The target was a PAS domain-containing protein from Allisonella, or possibly a single domain of it. The site was a patch of beta strands and adjoining loops, with aliphatic and aromatic side chains mixed among amides and positive charges.

Target sequence: MPAALVICEANYQGRILFANQDAEQLYGCKDTSSPWMGKRWVDMIAPEEIPRVLAAIKTYRNRHGTKDMNGEYPGPRRPISLHLIKADGSRRKVNTLGRIVYNQHYGKIMFVLMFES

The starting binder was an antibody Fv: VH: QVQLQQSGAEVKKPGESLKISCEASGYTSTIYIIGWVRQMPGKGLEWMGIILMVSSDKRYSPPFQGQVTITADRSITTAYLEWSSLKASDTAMYYCARGELISKKNGIDPWGQGTLVTVSS VL: DIQMTQSPDSLAVSLGERATINCESSQTLYDEDEGRNALAWYQQKPGQPPKLLISWASTRASGVPDRFSGSGSGTSFTLTISSLQAEDVAVYYCQQSKKFPPTFGQGTRLEIK

Backbone model:
Amino acid sequence: MPAALVICEANYQGRILFANQDAEQLYGCKDTSSPWMGKRWVDMIAPEEIPRVLAAIKTYRNRHGTKDMNGEYPGPRRPISLHLIKADGSRRKVNTLGRIVYNQHYGKIMFVLMFES
Amino acid sequence: QVQLQQSGAEVKKPGESLKISCEASGYTSTIYIIGWVRQMPGKGLEWMGIILMVSSDKRYSPPFQGQVTITADRSITTAYLEWSSLKASDTAMYYCARGELISKKNGIDPWGQGTLVTVSS
Amino acid sequence: DIQMTQSPDSLAVSLGERATINCESSQTLYDEDEGRNALAWYQQKPGQPPKLLISWASTRASGVPDRFSGSGSGTSFTLTISSLQAEDVAVYYCQQSKKFPPTFGQGTRLEIK
């Protein structure tokens, strides 16, 4: 089963660059729409959880020199649980696994896999 | 084995529209960037902008914002560079180049062969 | 934007001799998260597209001969060709990728003396 994937800029209010169909379904949008366009990752999660998620991202970024053999920084070893704010305003609990990589055109970007437990 | 094939040279007059293309082949990944670089006659290289092929997200270097349009057709793995109204100062060689969103390098390789655009009265 | 300045604008070097091209940036290119400098070198032969030579200031791209080397950090970088060959006649460009938009130096024309 394909995993839900979001790619975004890895900064405080980074733009969502891509969300696959499975990620759009977790947000509860129609198959043909792209509700993530023009949004930042902070817009898509429960606002009270943002400080905790930012702390996790900051911890990840502060691990300088721990890149793997492919030149990529390791993500958290355990999923980070959070609540998505769906298109209808309701909440959905998901687990996320993130990885931050460098891109010469976007700077630090984050690949986020999402799944329900 | 990745190759970028650009459309052929163009001779145009000021005020005409133009759309040139960059077709990527030999790919197995859809998460990549096509960028456009201008080289005016006798001058250096200028980065114009990029497009993330998987989502059509795009970024322009400031001098080119509003001056050109970068688009893509994912079904044929082709990026485009478009002018709505050419100026004589648009005379230049235009290169496309490919980058991966996840890359071990901080440079761009490969490059297309270039498209010479000549705009004259 | 980060400004890139190369020196010299042109140089002539005898076959087999060392060629040195310098590149300076208006801001540091050292990326603390990567632990490397976000600088690339390109070679452009007449009538050809640019070709990547060096990434991350000092890492040779695949297929690039050992005579090409890059060094430097922060705001000052050098491309060295240890023993010039006839096929090295080209214009050489440095490029920063620390901040969008990427920017090139003005180029350095290398000729055989």

All structures and binding outcomes here were computed predictions, not measurements. Numbering is sequential along each chain; binder residues are marked heavy or light, and all others belong to the target.

In the starting model, both chains gathered around the target's Tyr102 to Tyr106 segment. The heavy chain also covered a hydrophobic patch including Ile7, Phe18 and Phe111, while aspartates in CDR-L1 paired with Arg61 and Lys108. Each mutant was built on and compared with the baseline, the best design up to that point.

Heavy Arg59Tyr with heavy Lys104Phe was predicted to be strongly detrimental to binding. The CDR-H2 arginine had hydrogen-bonded to the backbone of target His105 and lain against Tyr106, while the CDR-H3 lysine had touched Asn70. The mutant could not be placed reliably. Removing a positive charge near target Arg15 might have helped, but any such benefit was apparently outweighed.

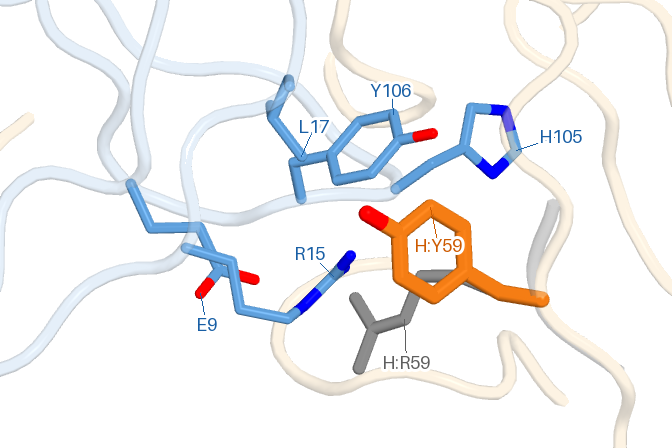
Heavy Arg59Tyr overlaid on the baseline pose near target Arg15, His105 and Tyr106, with the old side chain gray, the new one orange and target residues blue. These views use one predicted model apiece and draw its polar contacts as dashes; a bond that most other predictions lack is treated as absent in the text.

For light Ser97Ile, the computed verdict was weaker binding. This CDR-L3 serine had rested against target Gln104 and hydrogen-bonded to Tyr102 through both backbone and side chain. No dependable pose emerged, but isoleucine lacks the hydroxyl and probably brought too much bulk to a polar spot.

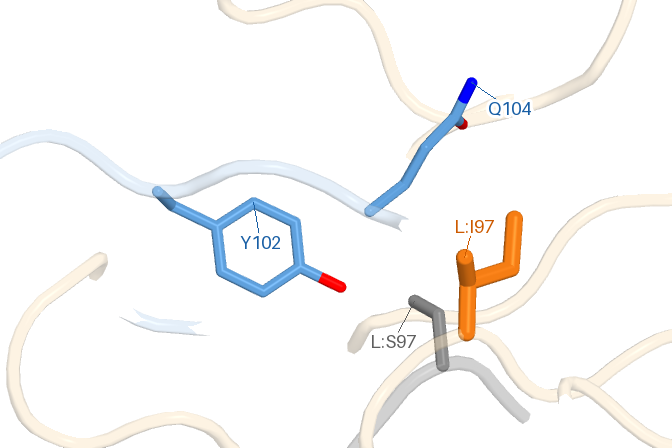
Light Ser97Ile beside target Tyr102 and Gln104.

The binder was changed by heavy Ile31Ser and heavy Ile50Val, and a large predicted impairment followed. The CDR-H1 isoleucine had covered target Ile7, and the CDR-H2 one had supported His105 and Tyr106. Both edits removed hydrophobic surface, a plausible cause, though the pose was uncertain and neither was tested alone.

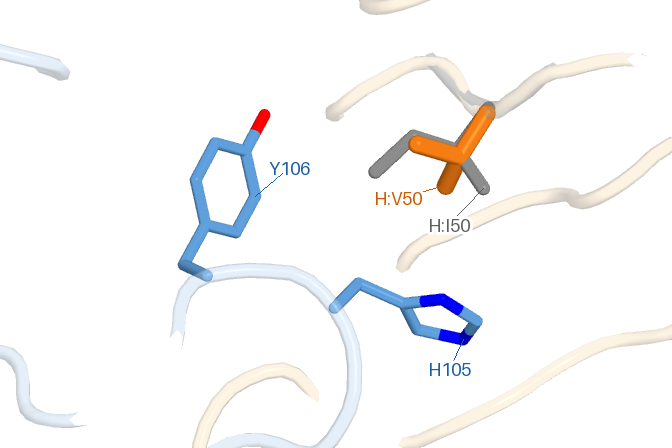
Heavy Ile50Val overlaid on the baseline pose beside target His105 and Tyr106.

Introducing heavy Ile50Val, heavy Ser55Thr and light Ser97Tyr gave a steep decline in modelled binding. Heavy Ser55, in CDR-H2, had hydrogen-bonded to the backbone of target Leu17 and touched Phe18. The mutant added a methyl there, removed one beside His105 and put a large ring near Tyr102. With no trustworthy pose, crowding could not be distinguished from lost packing.

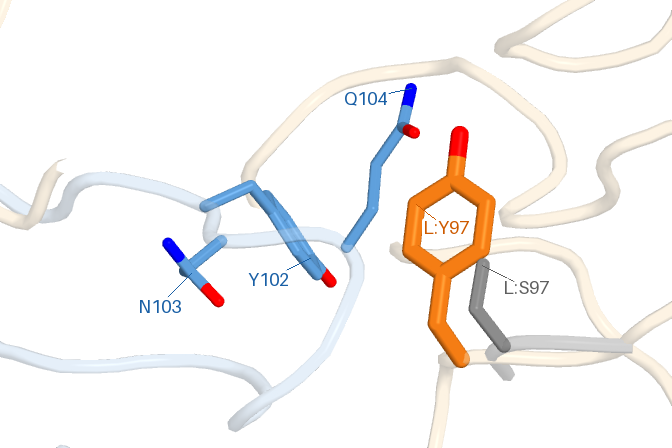
Light Ser97Tyr with target Tyr102, Asn103 and Gln104.

The mutant carrying heavy Gly107Arg and light Asp33Tyr was expected to bind worse. The CDR-H3 glycine's backbone had hydrogen-bonded to target Gln104. The CDR-L1 aspartate had formed a salt bridge with Arg61, touched Lys108 and bonded through its backbone to Tyr73. The new geometry was unresolved, but losing an acid and adding a base probably suited this positive surface poorly.

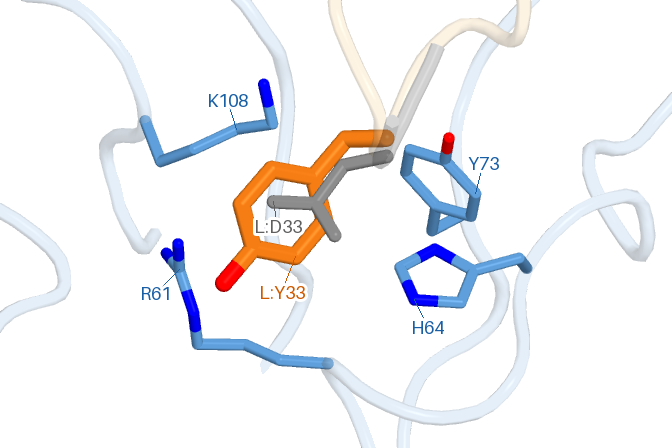
Light Asp33Tyr overlaid on the baseline pose among target Arg61, His64, Tyr73 and Lys108.

Light Glu34Gln was predicted to be roughly neutral for binding. In CDR-L1, the glutamine lay against target Tyr102 as the glutamate had, suggesting that this contact needed no charge. Heavy Ile102 picked up Val101, but light Asp31 lost its salt bridge to Lys108 and light Ser97 its side-chain bond to Tyr102. The edit was not kept.

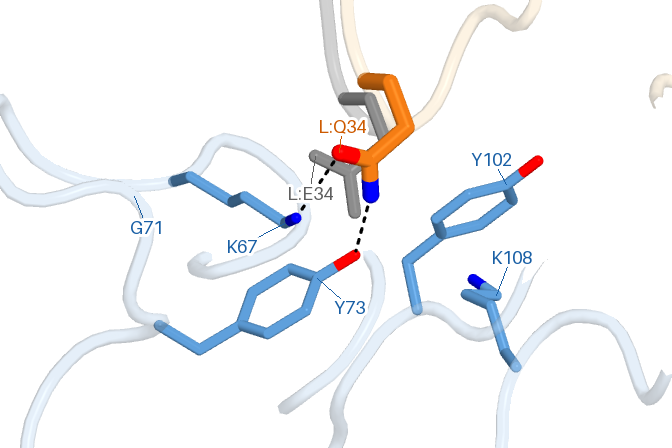
Light Glu34Gln near target Lys67, Tyr73, Tyr102 and Lys108.

For heavy Ser55Thr, heavy Ile102Val and light Glu34Gln together, the computed verdict was much weaker binding. No convincing complex formed in the model. Since the light edit had been neutral alone, suspicion fell on the heavy pair: threonine might have disturbed the bond to target Leu17, and valine shortened a CDR-H3 side chain that had reached Phe111.

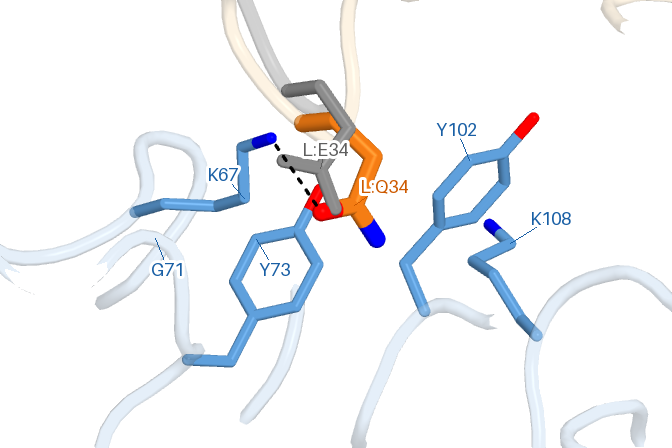
Light Glu34Gln in the triple mutant, with target Tyr73, Tyr102 and Lys108.

CDR-H2 was altered by heavy Leu52Tyr and heavy Ser55Ile, and predicted binding suffered badly. The leucine had only grazed target Leu17 and Tyr106, but that need not have meant room for a ring. Isoleucine, meanwhile, could not replace the serine's hydrogen bond to the Leu17 backbone. The pose was too uncertain to settle either explanation.

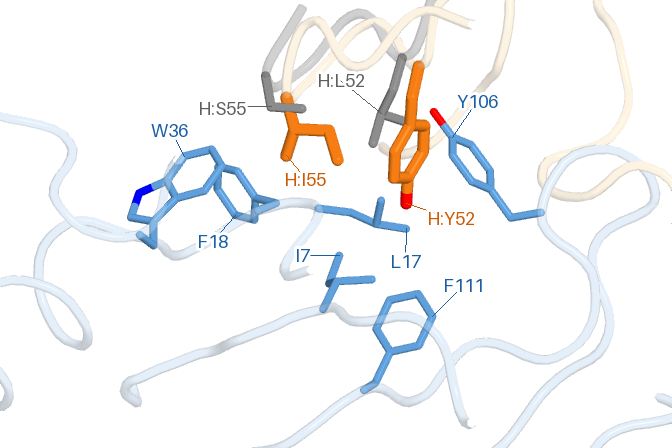
Heavy Leu52Tyr and heavy Ser55Ile overlaid on the baseline pose near target Leu17, Phe18 and Tyr106.

Introducing heavy Ile102Leu and heavy Lys104Asp gave an improvement in modelled binding. The leucine kept CDR-H3 against target Phe111, while the aspartate gave up the lysine's contact with Asn70 and merely brushed Gly71. Light Gln95 gained a hydrogen bond to target Gln104, although the backbones of heavy Glu100 and heavy Leu101 lost theirs to Asn103. A resettled loop or better charge complementarity could have been responsible. Both edits entered the baseline.

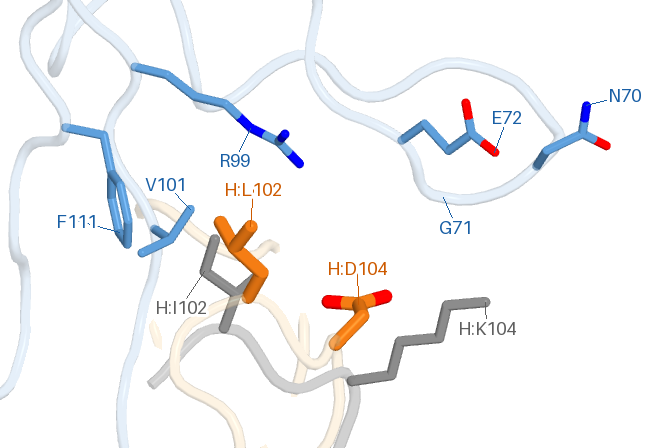
Heavy Ile102Leu and heavy Lys104Asp with target Asn70, Gly71, Val101 and Phe111.

The mutant combining heavy Arg59Trp, heavy Ser103Arg and light Phe100Gln was expected to bind far worse. Tryptophan barely reached target His105, losing the old arginine's bond to that backbone and its packing against Tyr106. The new CDR-H3 arginine found no stable partner where serine had skimmed Tyr102. In CDR-L3, glutamine stayed against His105 and added a bond to its backbone. The loss at heavy position 59 looked the likeliest cause, though it was not isolated.

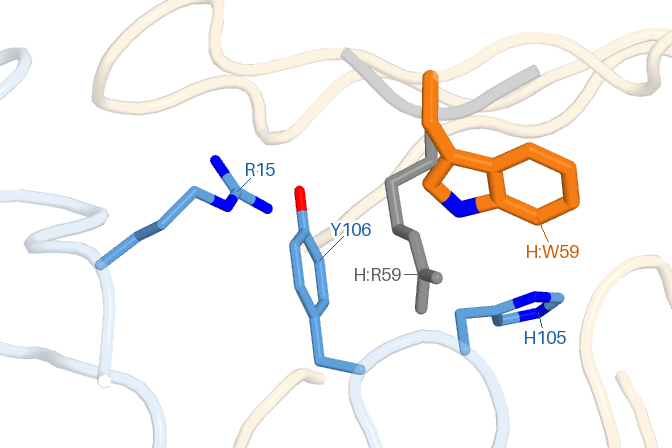
Heavy Arg59Trp beside target Arg15, His105 and Tyr106.

Light Phe100Tyr was predicted to benefit binding. Tyrosine lay against target His105 just as phenylalanine had, with no evident hydrogen bond from its hydroxyl to the target. Elsewhere, heavy Asn106 gained contact with Tyr102 and heavy Ser55 lost its packing against Phe18. These shifts did not clearly explain the gain, but the edit joined the baseline.

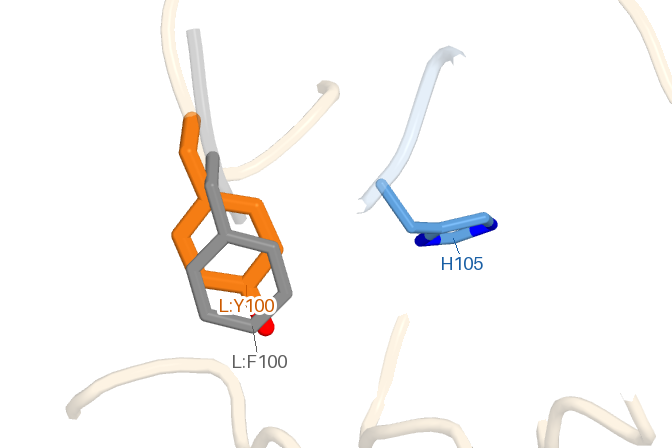
Light Phe100Tyr beside target His105.

For heavy Ile31Leu, the computed verdict was weaker binding. In this baseline the isoleucine sat against target Ile7 and Phe18, whereas leucine only skimmed Ile7 and Phe111. A new contact between heavy Leu52 and Tyr106 did not compensate. As the side chains are isomers, shape seemed to matter here beyond hydrophobicity alone.

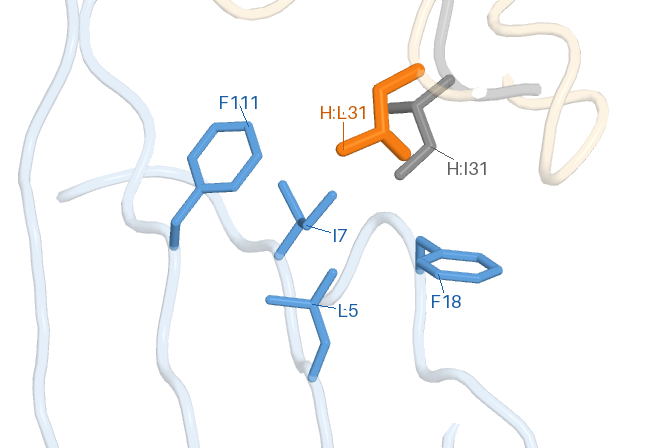
Heavy Ile31Leu among target Leu5, Ile7, Phe18 and Phe111.

The binder was changed by heavy Ser103Met, and a predicted impairment followed. Serine had made glancing contact with target Val101 and Tyr102, and the longer methionine still only grazed Tyr102. Heavy Asn106 lost its packing on that ring, while heavy Ser55 regained Phe18. The extra bulk may have unsettled CDR-H3 without earning a useful contact.

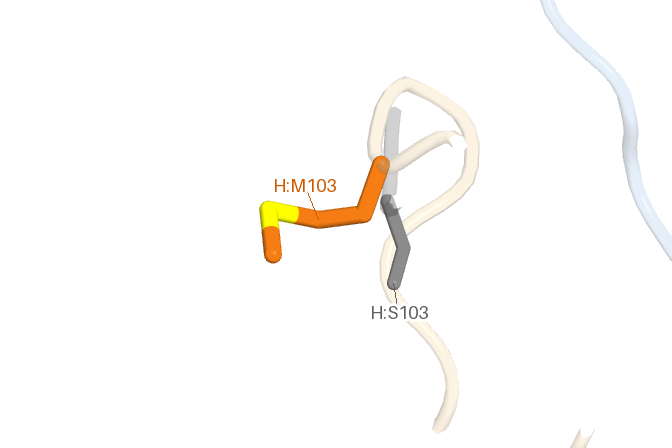
Heavy Ser103Met, with no target residue close enough to be drawn.

Introducing heavy Ile31Val and heavy Ile50Asn brought a large decline in modelled binding. Valine held no steady contact where isoleucine had met target Ile7 and Phe18, and asparagine scarcely reached His105 and Tyr106. Heavy Leu101 also came off Phe111, although heavy Ile33 gained Tyr106. As with the earlier paired edits at these positions, reduced hydrophobic packing was the natural reading.

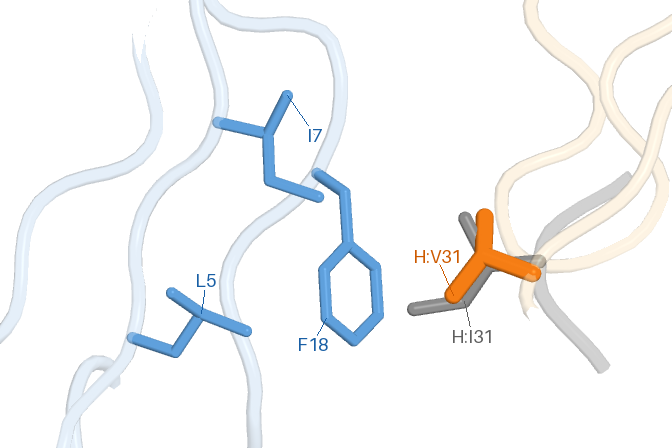
Heavy Ile31Val near target Leu5, Ile7 and Phe18.

The heavy Asp57Lys mutant was expected to bind far worse. This CDR-H2 aspartate had formed a salt bridge with target Arg15 and had both touched and hydrogen-bonded to Tyr106. The mutant had no reliable pose, but reversing the charge presumably turned attraction to Arg15 into repulsion.

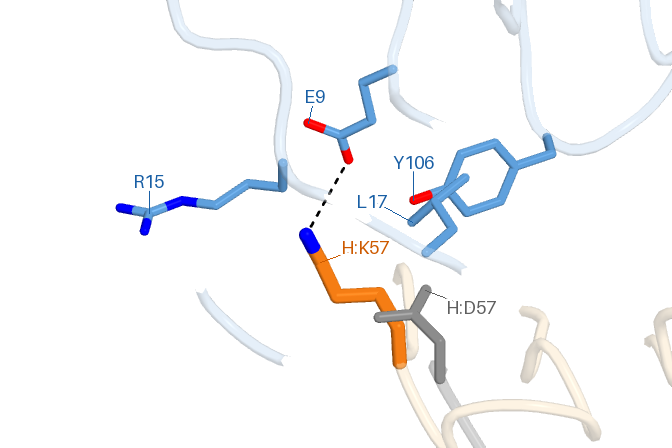
Heavy Asp57Lys with target Glu9, Arg15, Leu17 and Tyr106.

Heavy Thr30Pro, heavy Gly99Glu and heavy Lys105Glu were together predicted to benefit binding. None of the original residues had steadily contacted the target. Heavy Glu99 now reached from CDR-H3 to hydrogen-bond with target Asn103 and Gln104 and lie against the latter, its carboxylate a natural partner for those amides. Heavy Pro30 in CDR-H1 and heavy Glu105 in CDR-H3 stayed off the interface, but might have contributed through loop shape or charge, so the credit could not be assigned.

The surrounding packing also shifted. Heavy Ile31 gained target Phe111 and heavy Ser55 regained Phe18, while heavy Leu101 left Ile7 and Tyr106, and heavy Asn106 left Tyr102. All three edits were kept.

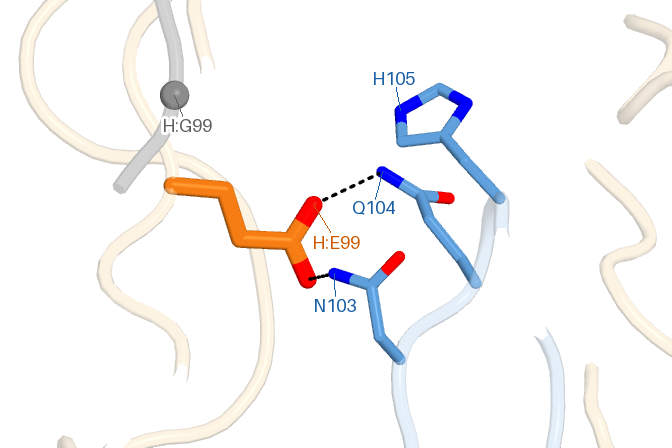
Heavy Gly99Glu beside target Asn103, Gln104 and His105.

That mutant was the best design overall, with a confidently modelled interface and far better predicted binding than the start. It carried heavy Thr30Pro, Gly99Glu, Ile102Leu, Lys104Asp and Lys105Glu, together with light Phe100Tyr.

Final sequence: VH: QVQLQQSGAEVKKPGESLKISCEASGYTSPIYIIGWVRQMPGKGLEWMGIILMVSSDKRYSPPFQGQVTITADRSITTAYLEWSSLKASDTAMYYCAREELLSDENGIDPWGQGTLVTVSS VL: DIQMTQSPDSLAVSLGERATINCESSQTLYDEDEGRNALAWYQQKPGQPPKLLISWASTRASGVPDRFSGSGSGTSFTLTISSLQAEDVAVYYCQQSKKYPPTFGQGTRLEIK

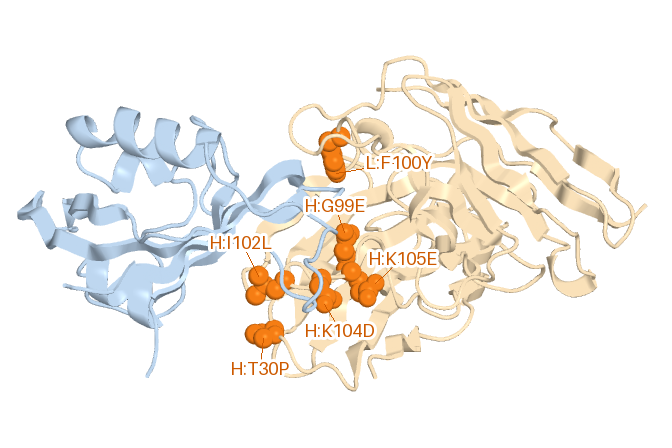
The whole final complex, with the target pale blue, the binder pale orange and the side chains that differ from the start as orange spheres.

Against this target, the predictions favored closely fitted hydrophobic side chains: isoleucine at heavy 31 and leucines at heavy 101 and 102 over the patch around target Ile7 and Phe111, isoleucine at heavy 50 against His105 and Tyr106, and tyrosine at light 100 against His105. Around these they favored specific polar partners: aspartate at heavy 57 for target Arg15, arginine at heavy 59 for the His105 backbone, and small serines at heavy 55 and light 97 for Leu17 and Tyr102. The best model also paired light Asp31 and light Asp33 with the target's basic Arg61 and Lys108 patch, and had a more acidic CDR-H3, with heavy Glu99 engaging Asn103 and Gln104.

The clearest things to avoid, each predicted from an edit made alone, were lysine at heavy 57, leucine at heavy 31, and a bulky hydrophobic replacement for serine at light 97 or heavy 103. Aromatics at heavy 59, smaller or polar residues at heavy 50, branching at heavy 55 and loss of the acid at light 33 also looked unfavorable, though that evidence came only from combined edits.